The target is a DUF6150 family protein from an unclassified Reichenbachiella, and the sequence used may be a single domain of it. Its site is mostly loops, with some helix and strand, and mixes aromatic and acidic side chains. The binder is a 64-residue minibinder.

Target sequence: MISLILFLIFLPWTGFSPSGSQFDPCEIYGKVYVESNPRYAHFRVYEDDSEAFADIIIFDEENTLYADEPGHWSFVDDRDFADVYIYFEKDRNLADFAVYYTDYASFAGCNR

Starting binder: QPPPPEEVLRRLRLRRKIKEALDAQPTFQAALRELFRNYPPSPEFIILIHEERGIKMLREIARA

A model of the two together, with the target as the first chain:
């Protein structure tokens, strides 16, 4: 009898695991490598046409030395030099978060 | 297999803290004193400190 009560107390935590981003995408910056297979990526990302729906605004830094603040991403061709591996999803429902690209470095960062 | 997303974010947070200390303090020794006050000097932390210092120096050279 006591064992069933202990199981009921512990079961809610194992059964409650919300899907989606447990991370803050607003912390992401640096050298980014684009994976062709989502299994090898740290994050699955949707590229949104609307700034309003993006979680983070991205400025594409041409020089990796300046990709040093949230939302400042520099795309690299070699995984070994990257800080973050990203897969671009075509379906927002499959993505961990959404991004919007800006032409202005001062606009980059958290969009919440 | 890539490292877990949580480890990626942890390293990025730590790199930011180091960068902020290097930028805020007048000397490298002062930045180290501030960082070691808040964080024990692990081998990983020391490696990241030297990496961020090198990046800062390269930015200063590129700007000149």
């Amino acid at each position: 009898m006591i064992s069933l009560i202990l199981f009921l107390i512990f079961l809610p935590w194992t059964g409650f695991s919300p899907s989606g981003s447990q991370f803050d995408p607003c912390e992401i910056y640096g050298k980014v490598y684009v994976e062709s297979n989502p299994r090898y990526a740290h994050f699955r990302v949707y590229e949104d046409d609307s700034e309003a729906f993006a979680d983070i605004i991205i400025f594409d830094e041409e020089n990796t030395l300046y990709a040093d603040e949230p939302g400042h991403w520099s795309f690299v061709d070699d995984r070994d030099f990257a800080d973050v591996y990203i897969y671009f999803e075509k379906d927002r429902n499959l993505a961990d978060f959404a991004v919007y690209y800006t032409d202005y470095a001062s606009f980059a960062g958290c969009n919440r | 297999q890539p490292p877990p997303p949580e480890e990626v974010l942890r390293r990025l947070r730590l790199r930011r803290k180091i960068k902020e200390a290097l930028d805020a303090q007048p000397t490298f020794q002062a930045a180290l004193r501030e960082l070691f006050r808040n964080y024990p000097p692990s081998p990983e932390f020391i490696i990241l400190i030297h990496e961020e210092r090198g990046i800062k120096m390269l930015r200063e050279i590129a700007r000149a």

All structures and outcomes here come from a structure prediction model, and none has been tested by experiment.

At the start, the binder's N-terminal loop lies against target Tyr40, His42 and Tyr85. Helix 1 runs past target Phe43, Phe23, Glu27 and Tyr29 toward Pro70 and Asp68, and helix 3 meets target Leu65, Tyr66 and Asp68. Every change is made in the binder, and each variant is compared with the template, the best design so far.

Arg13His, in helix 1, leaves predicted affinity about the same. Arginine packs on target Glu27 and forms a salt bridge with it, while the shorter, mostly neutral histidine makes no steady contact. That ion pair appears dispensable. The template stays.

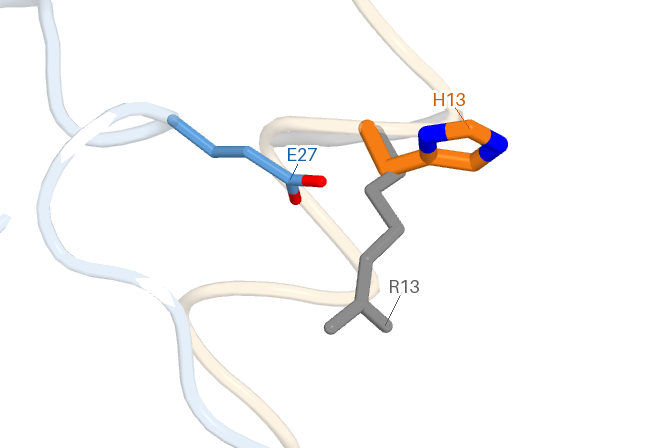
Arg13His beside target Glu27, with the old side chain in gray, the new one in orange and target residues in blue. The close-ups each come from a single predicted structure, whose polar contacts are dashed; the description keeps to bonds found in a majority of the models.

Leu12Arg, Arg16Glu and Leu58Ala together give a far poorer predicted binder. In the template, Leu12 and Arg16 each pack on target Tyr29 and share a backbone hydrogen bond with it, Arg16 also reaches target Pro70, and Leu58 rests on target Leu65. The variant cannot be placed reliably. Lost hydrophobic packing and a new negative charge near an acidic surface are both plausible causes.

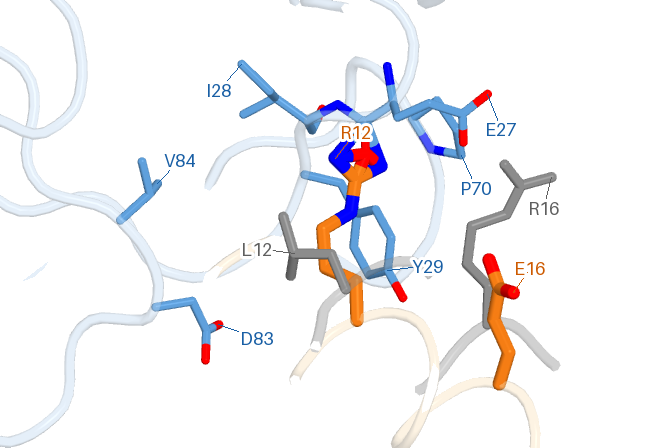
Leu12Arg and Arg16Glu with target Glu27, Ile28, Tyr29, Pro70, Asp83 and Val84.

With Ile55Lys in helix 3, predicted affinity rises. Isoleucine only grazes target Leu65, whereas lysine packs against it. The longer chain probably supplies the reach, laying its methylene groups on the leucine while leaving its charge in solvent. This variant becomes the template.

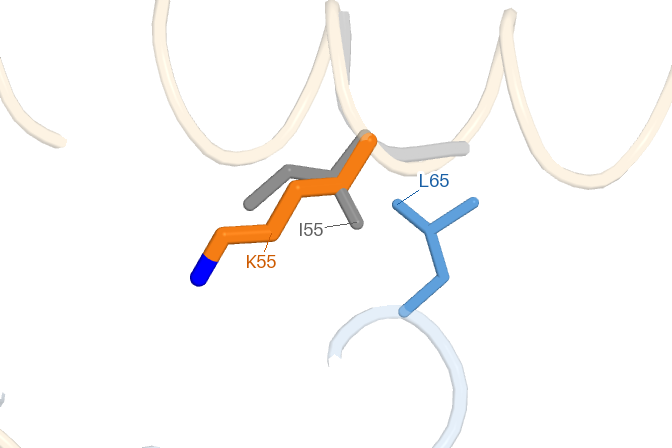
Ile55Lys next to target Leu65.

Gln1Asn, Leu9Phe and Leu58Ile are strongly disfavored by the calculation. Position 1 stays clear of the target, and Ile58 keeps the contact with target Leu65. In helix 1, Leu9 sits on target Phe23 and Phe43, and phenylalanine extends to Asp24, Glu27 and Ile28 as well. The added contacts do not explain the loss, though the ring may be too bulky here.

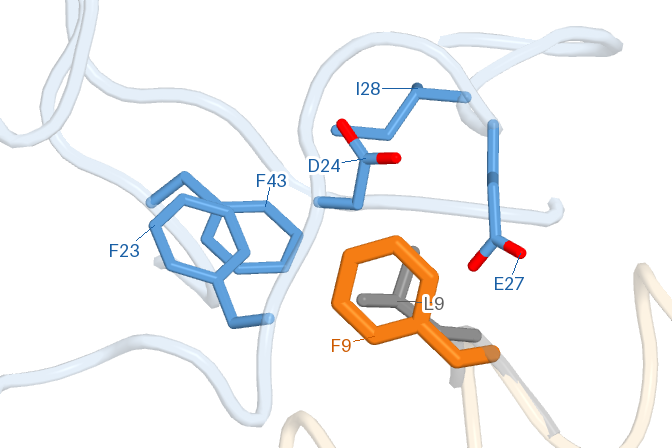
Leu9Phe among target Phe23, Asp24, Glu27, Ile28 and Phe43.

Predicted affinity falls sharply with Gln1Phe, Pro3Ser and Leu12Ser. Phe1 brushes target Tyr40, and Ser3 trades packing on target His42 for hydrogen bonds. Ser12 keeps the backbone bond to target Tyr29 and adds a bond to the Glu27 backbone, but no longer packs on the tyrosine. Uncovering that ring is a likely cost, although the three changes cannot be separated.

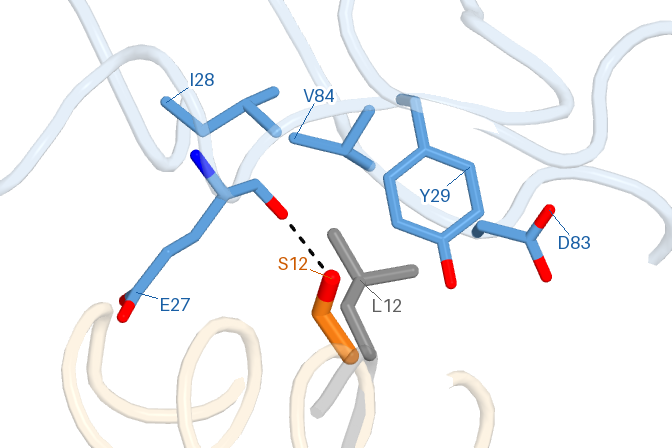
Leu12Ser with target Glu27, Ile28, Tyr29, Asp83 and Val84.

Pro5Lys, at the start of helix 1, is neither favored nor disfavored by the calculation. Proline packs on target Phe43. Lysine also packs on target Phe23 and His42, bonds to the His42 backbone and forms a salt bridge with Asp96. The cost of ordering and desolvating a flexible, charged chain may cancel these gains. The template is kept.

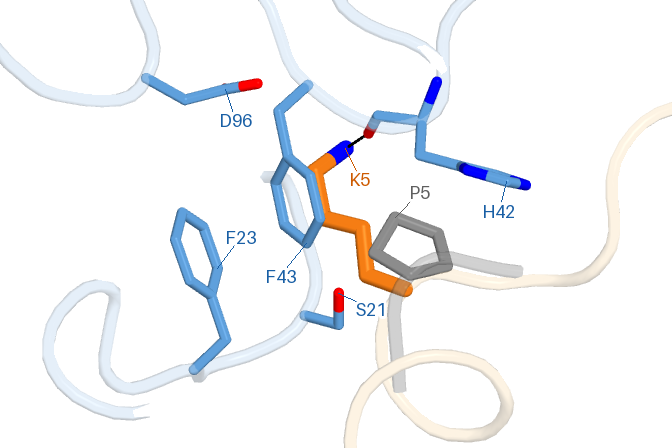
Pro5Lys with target Ser21, Phe23, His42, Phe43 and Asp96.

Pro3Val, Leu9Met and Arg13Asn make a predicted binder about equal to the template, which stays. Val3 packs on target His42 as proline does. Met9 keeps target Phe23 and Phe43 and adds Glu27 and Ile28, so a flexible hydrophobic chain seems to fit. Asn13 gives up the salt bridge to target Glu27, and binder Arg16 takes it over.

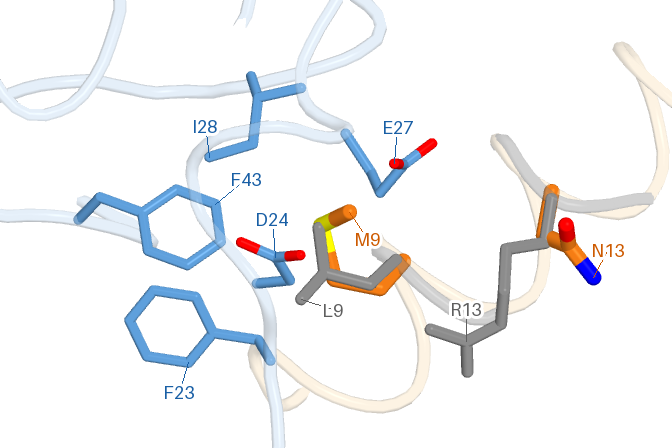
Leu9Met and Arg13Asn with target Phe23, Asp24, Glu27, Ile28 and Phe43.

The calculation favors Pro3Ala, Arg11Phe and Ala62Glu. Ala3 has less contact with target His42 than proline, and position 11 has no steady partner before or after. In helix 3, Ala62 hardly reaches target Tyr66, but the glutamate hydrogen-bonds to both target Asn63 and Tyr66, whose side chains are good donors for a carboxylate. Binder Arg15 also joins the interface, packing on and bonding to target Tyr29 and pairing with Asp83. Either new set of contacts could account for the gain, and all three changes enter the template.

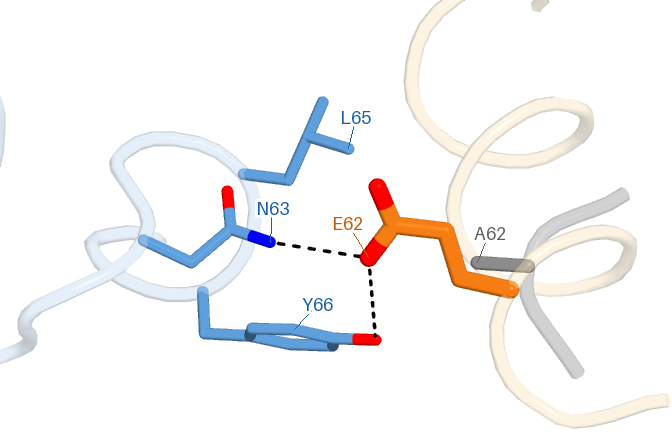
Ala62Glu with target Asn63, Leu65 and Tyr66.

Arg13Tyr, Arg15Tyr and Arg63Gln lower predicted affinity steeply. The three arginines engage target Glu27, Tyr29 with Asp83, and Tyr66 respectively, and without them no dependable binding geometry emerges. Since Arg13 has proved replaceable, the loss of Arg15 is a reasonable suspect, but the bulky tyrosines or the overall drop in positive charge could also matter.

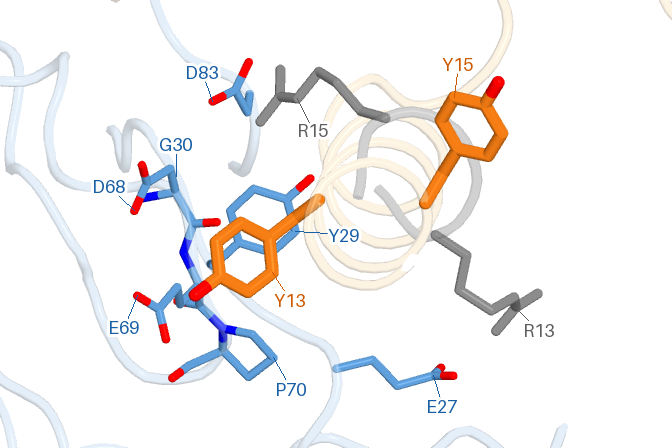
Arg15Tyr and Arg13Tyr laid onto the earlier design's pose, with target Glu27, Tyr29, Gly30, Asp68, Glu69, Pro70 and Asp83.

Predicted affinity holds roughly level with Arg13Lys and Glu62Gln. The binder shifts, and Lys13 packs on target Glu27 while the salt bridge passes to binder Arg16. Gln62 keeps the hydrogen bonds to target Asn63 and Tyr66, suggesting that this position needs a polar group with enough reach more than a charge. The template is unchanged.

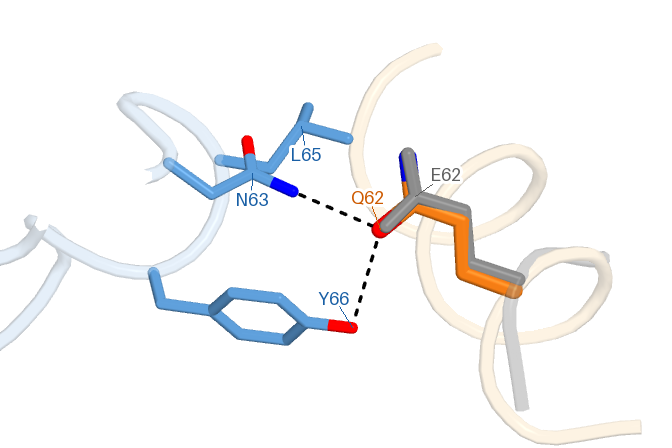
Glu62Gln with target Asn63, Leu65 and Tyr66, the old binder laid onto the new pose.

Ala3Gln, Val8Asn and Arg15Leu yield a much poorer predicted binder. Its position on the target is uncertain. In the template, Ala3 skims target His42, Val8 packs on it, and Arg15 links target Tyr29 and Asp83. Leucine can form neither of Arg15's polar bonds, and asparagine makes the His42 contact less hydrophobic, so either may be responsible.

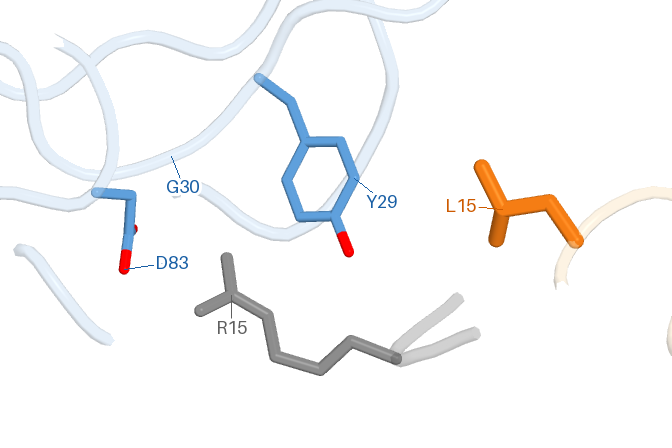
Arg15Leu laid onto the earlier design's pose, with target Tyr29, Gly30 and Asp83.

Arg63Glu, near the end of helix 3, has little effect on predicted affinity. Arginine packs on target Tyr66, which glutamate scarcely meets. Binder Glu62 also loses its bond to that tyrosine, and Arg15 its packing and bond with target Tyr29. These contacts evidently have some slack. The template stays.

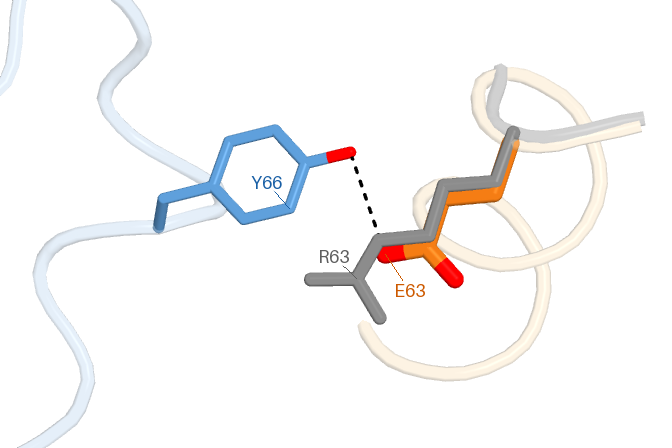
Arg63Glu beside target Tyr66.

Pro5Ile with Leu58Lys is disfavored by the calculation. Ile5 adds target Phe23 and His42 to proline's contact with Phe43, and Lys58 still packs on target Leu65. However, the binder moves, pulling Leu9 off target Phe43 and Arg15 off target Tyr29. Disturbed helix 1 packing may be the cost, and either change could cause it.

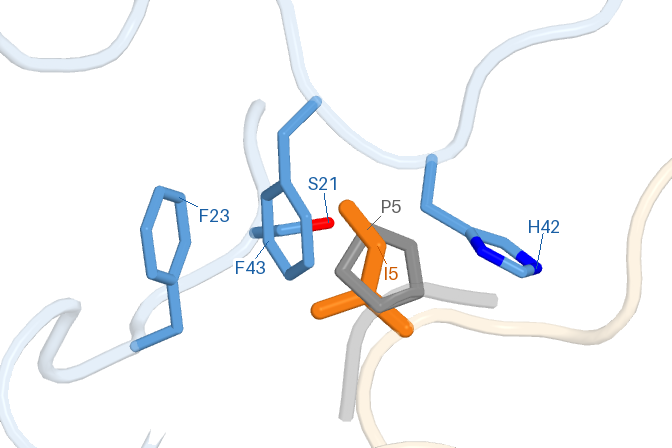
Pro5Ile with target Ser21, Phe23, His42 and Phe43.

With Ala3Pro and Arg59Tyr, predicted affinity drops a long way. Pro3 restores packing on target His42. Arg59, in helix 3, bonds to the backbone of target Leu65, packs on Leu65 and Tyr66 and forms a salt bridge with Asp68, whereas tyrosine holds none of these. The binder shifts, Lys55 leaves target Leu65, and Glu62 loses its hydrogen bonds and ends up near target Lys31 and the like-charged Asp83. Earlier templates carry Pro3, so losing Arg59 is the likelier cause.

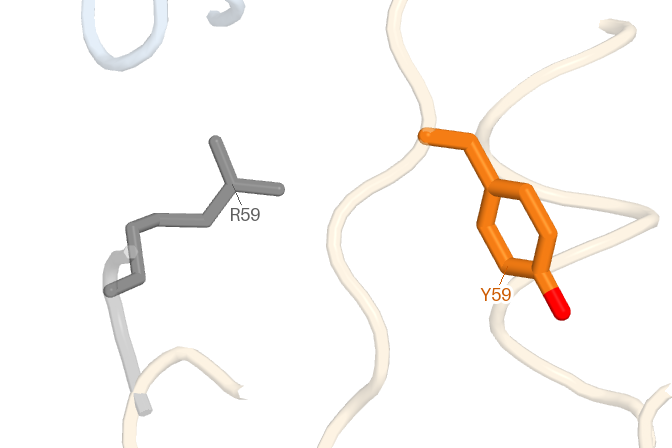
Arg59Tyr, with the old binder laid onto the new pose and no target residue close enough to draw.

Phe45Leu and Glu51Leu produce a better predicted binder. Neither helix 3 position has a steady target contact before or after, and the only interface difference is that Arg13 stops packing on target Glu27. The contacts do not explain the gain, which might come from the binder's own folding, as leucine suits helices. Both changes join the template.

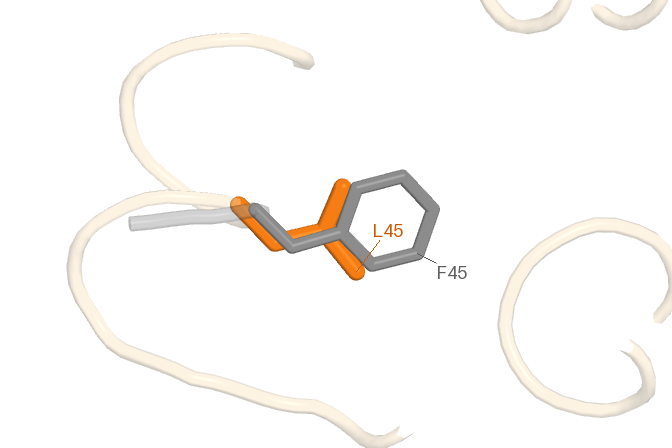
Phe45Leu, with no target residue close enough to draw.

Leu9Phe with Leu12Ile is heavily disfavored by the calculation. Phe9 again spreads onto target Asp24 and Glu27. Ile12 packs on target Glu27 and Ile28 as well as Tyr29, but lacks leucine's backbone hydrogen bond to Tyr29. A large ring and a β-branched side chain may each seat helix 1 less well, despite touching more of the target.

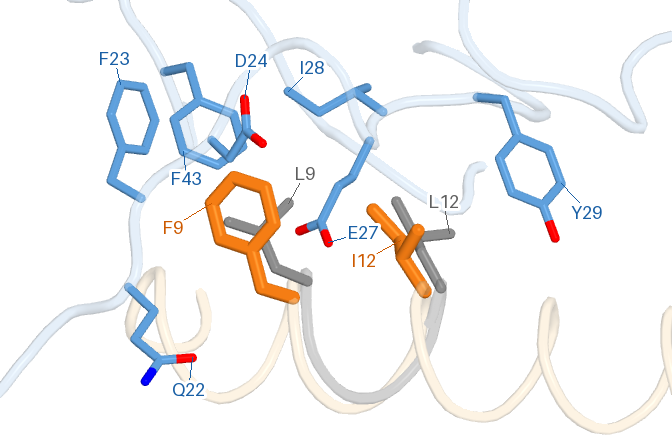
Leu9Phe and Leu12Ile with target Gln22, Phe23, Asp24, Glu27, Ile28, Tyr29 and Phe43.

The best design carries Pro3Ala, Arg11Phe, Phe45Leu, Glu51Leu, Ile55Lys and Ala62Glu. It is a far better predicted binder than the start, with a confidently modelled interface.

Final binder: QPAPPEEVLRFLRLRRKIKEALDAQPTFQAALRELFRNYPPSPELIILIHLERGKKMLREIERA

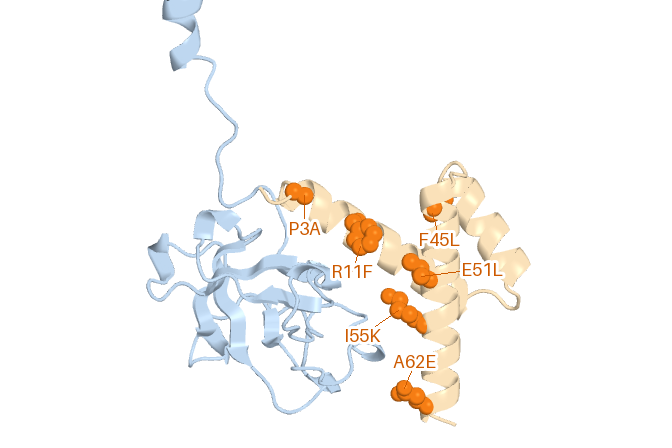
The final complex, with the target in pale blue, the binder in pale orange and side chains that differ from the start as orange spheres.

For this target, the predictions favor a helix 1 with Leu9 on target Phe23, Ile28 and Phe43, and with Leu12, Arg15 and Arg16 around target Tyr29, where Arg15 also pairs with Asp83. Methionine appears acceptable at 9. Binder Pro2 and Val8 supply compact nonpolar packing around target His42. In helix 3, they favor Lys55 and Leu58 on target Leu65, Arg59 reaching to target Asp68, and glutamate or glutamine at 62 bonding to target Asn63 and Tyr66. Leucines at 45 and 51 are favored as a pair, away from the interface, while binder positions 3, 5, 13 and 63 tolerate some variation.

The changes to avoid are phenylalanine at 9 and replacements of binder Leu12, Arg15, Leu58 or Arg59, and probably Val8 and Arg16, bearing in mind that each was disfavored only in combination with other changes. Extra contacts alone are a poor guide to predicted affinity here.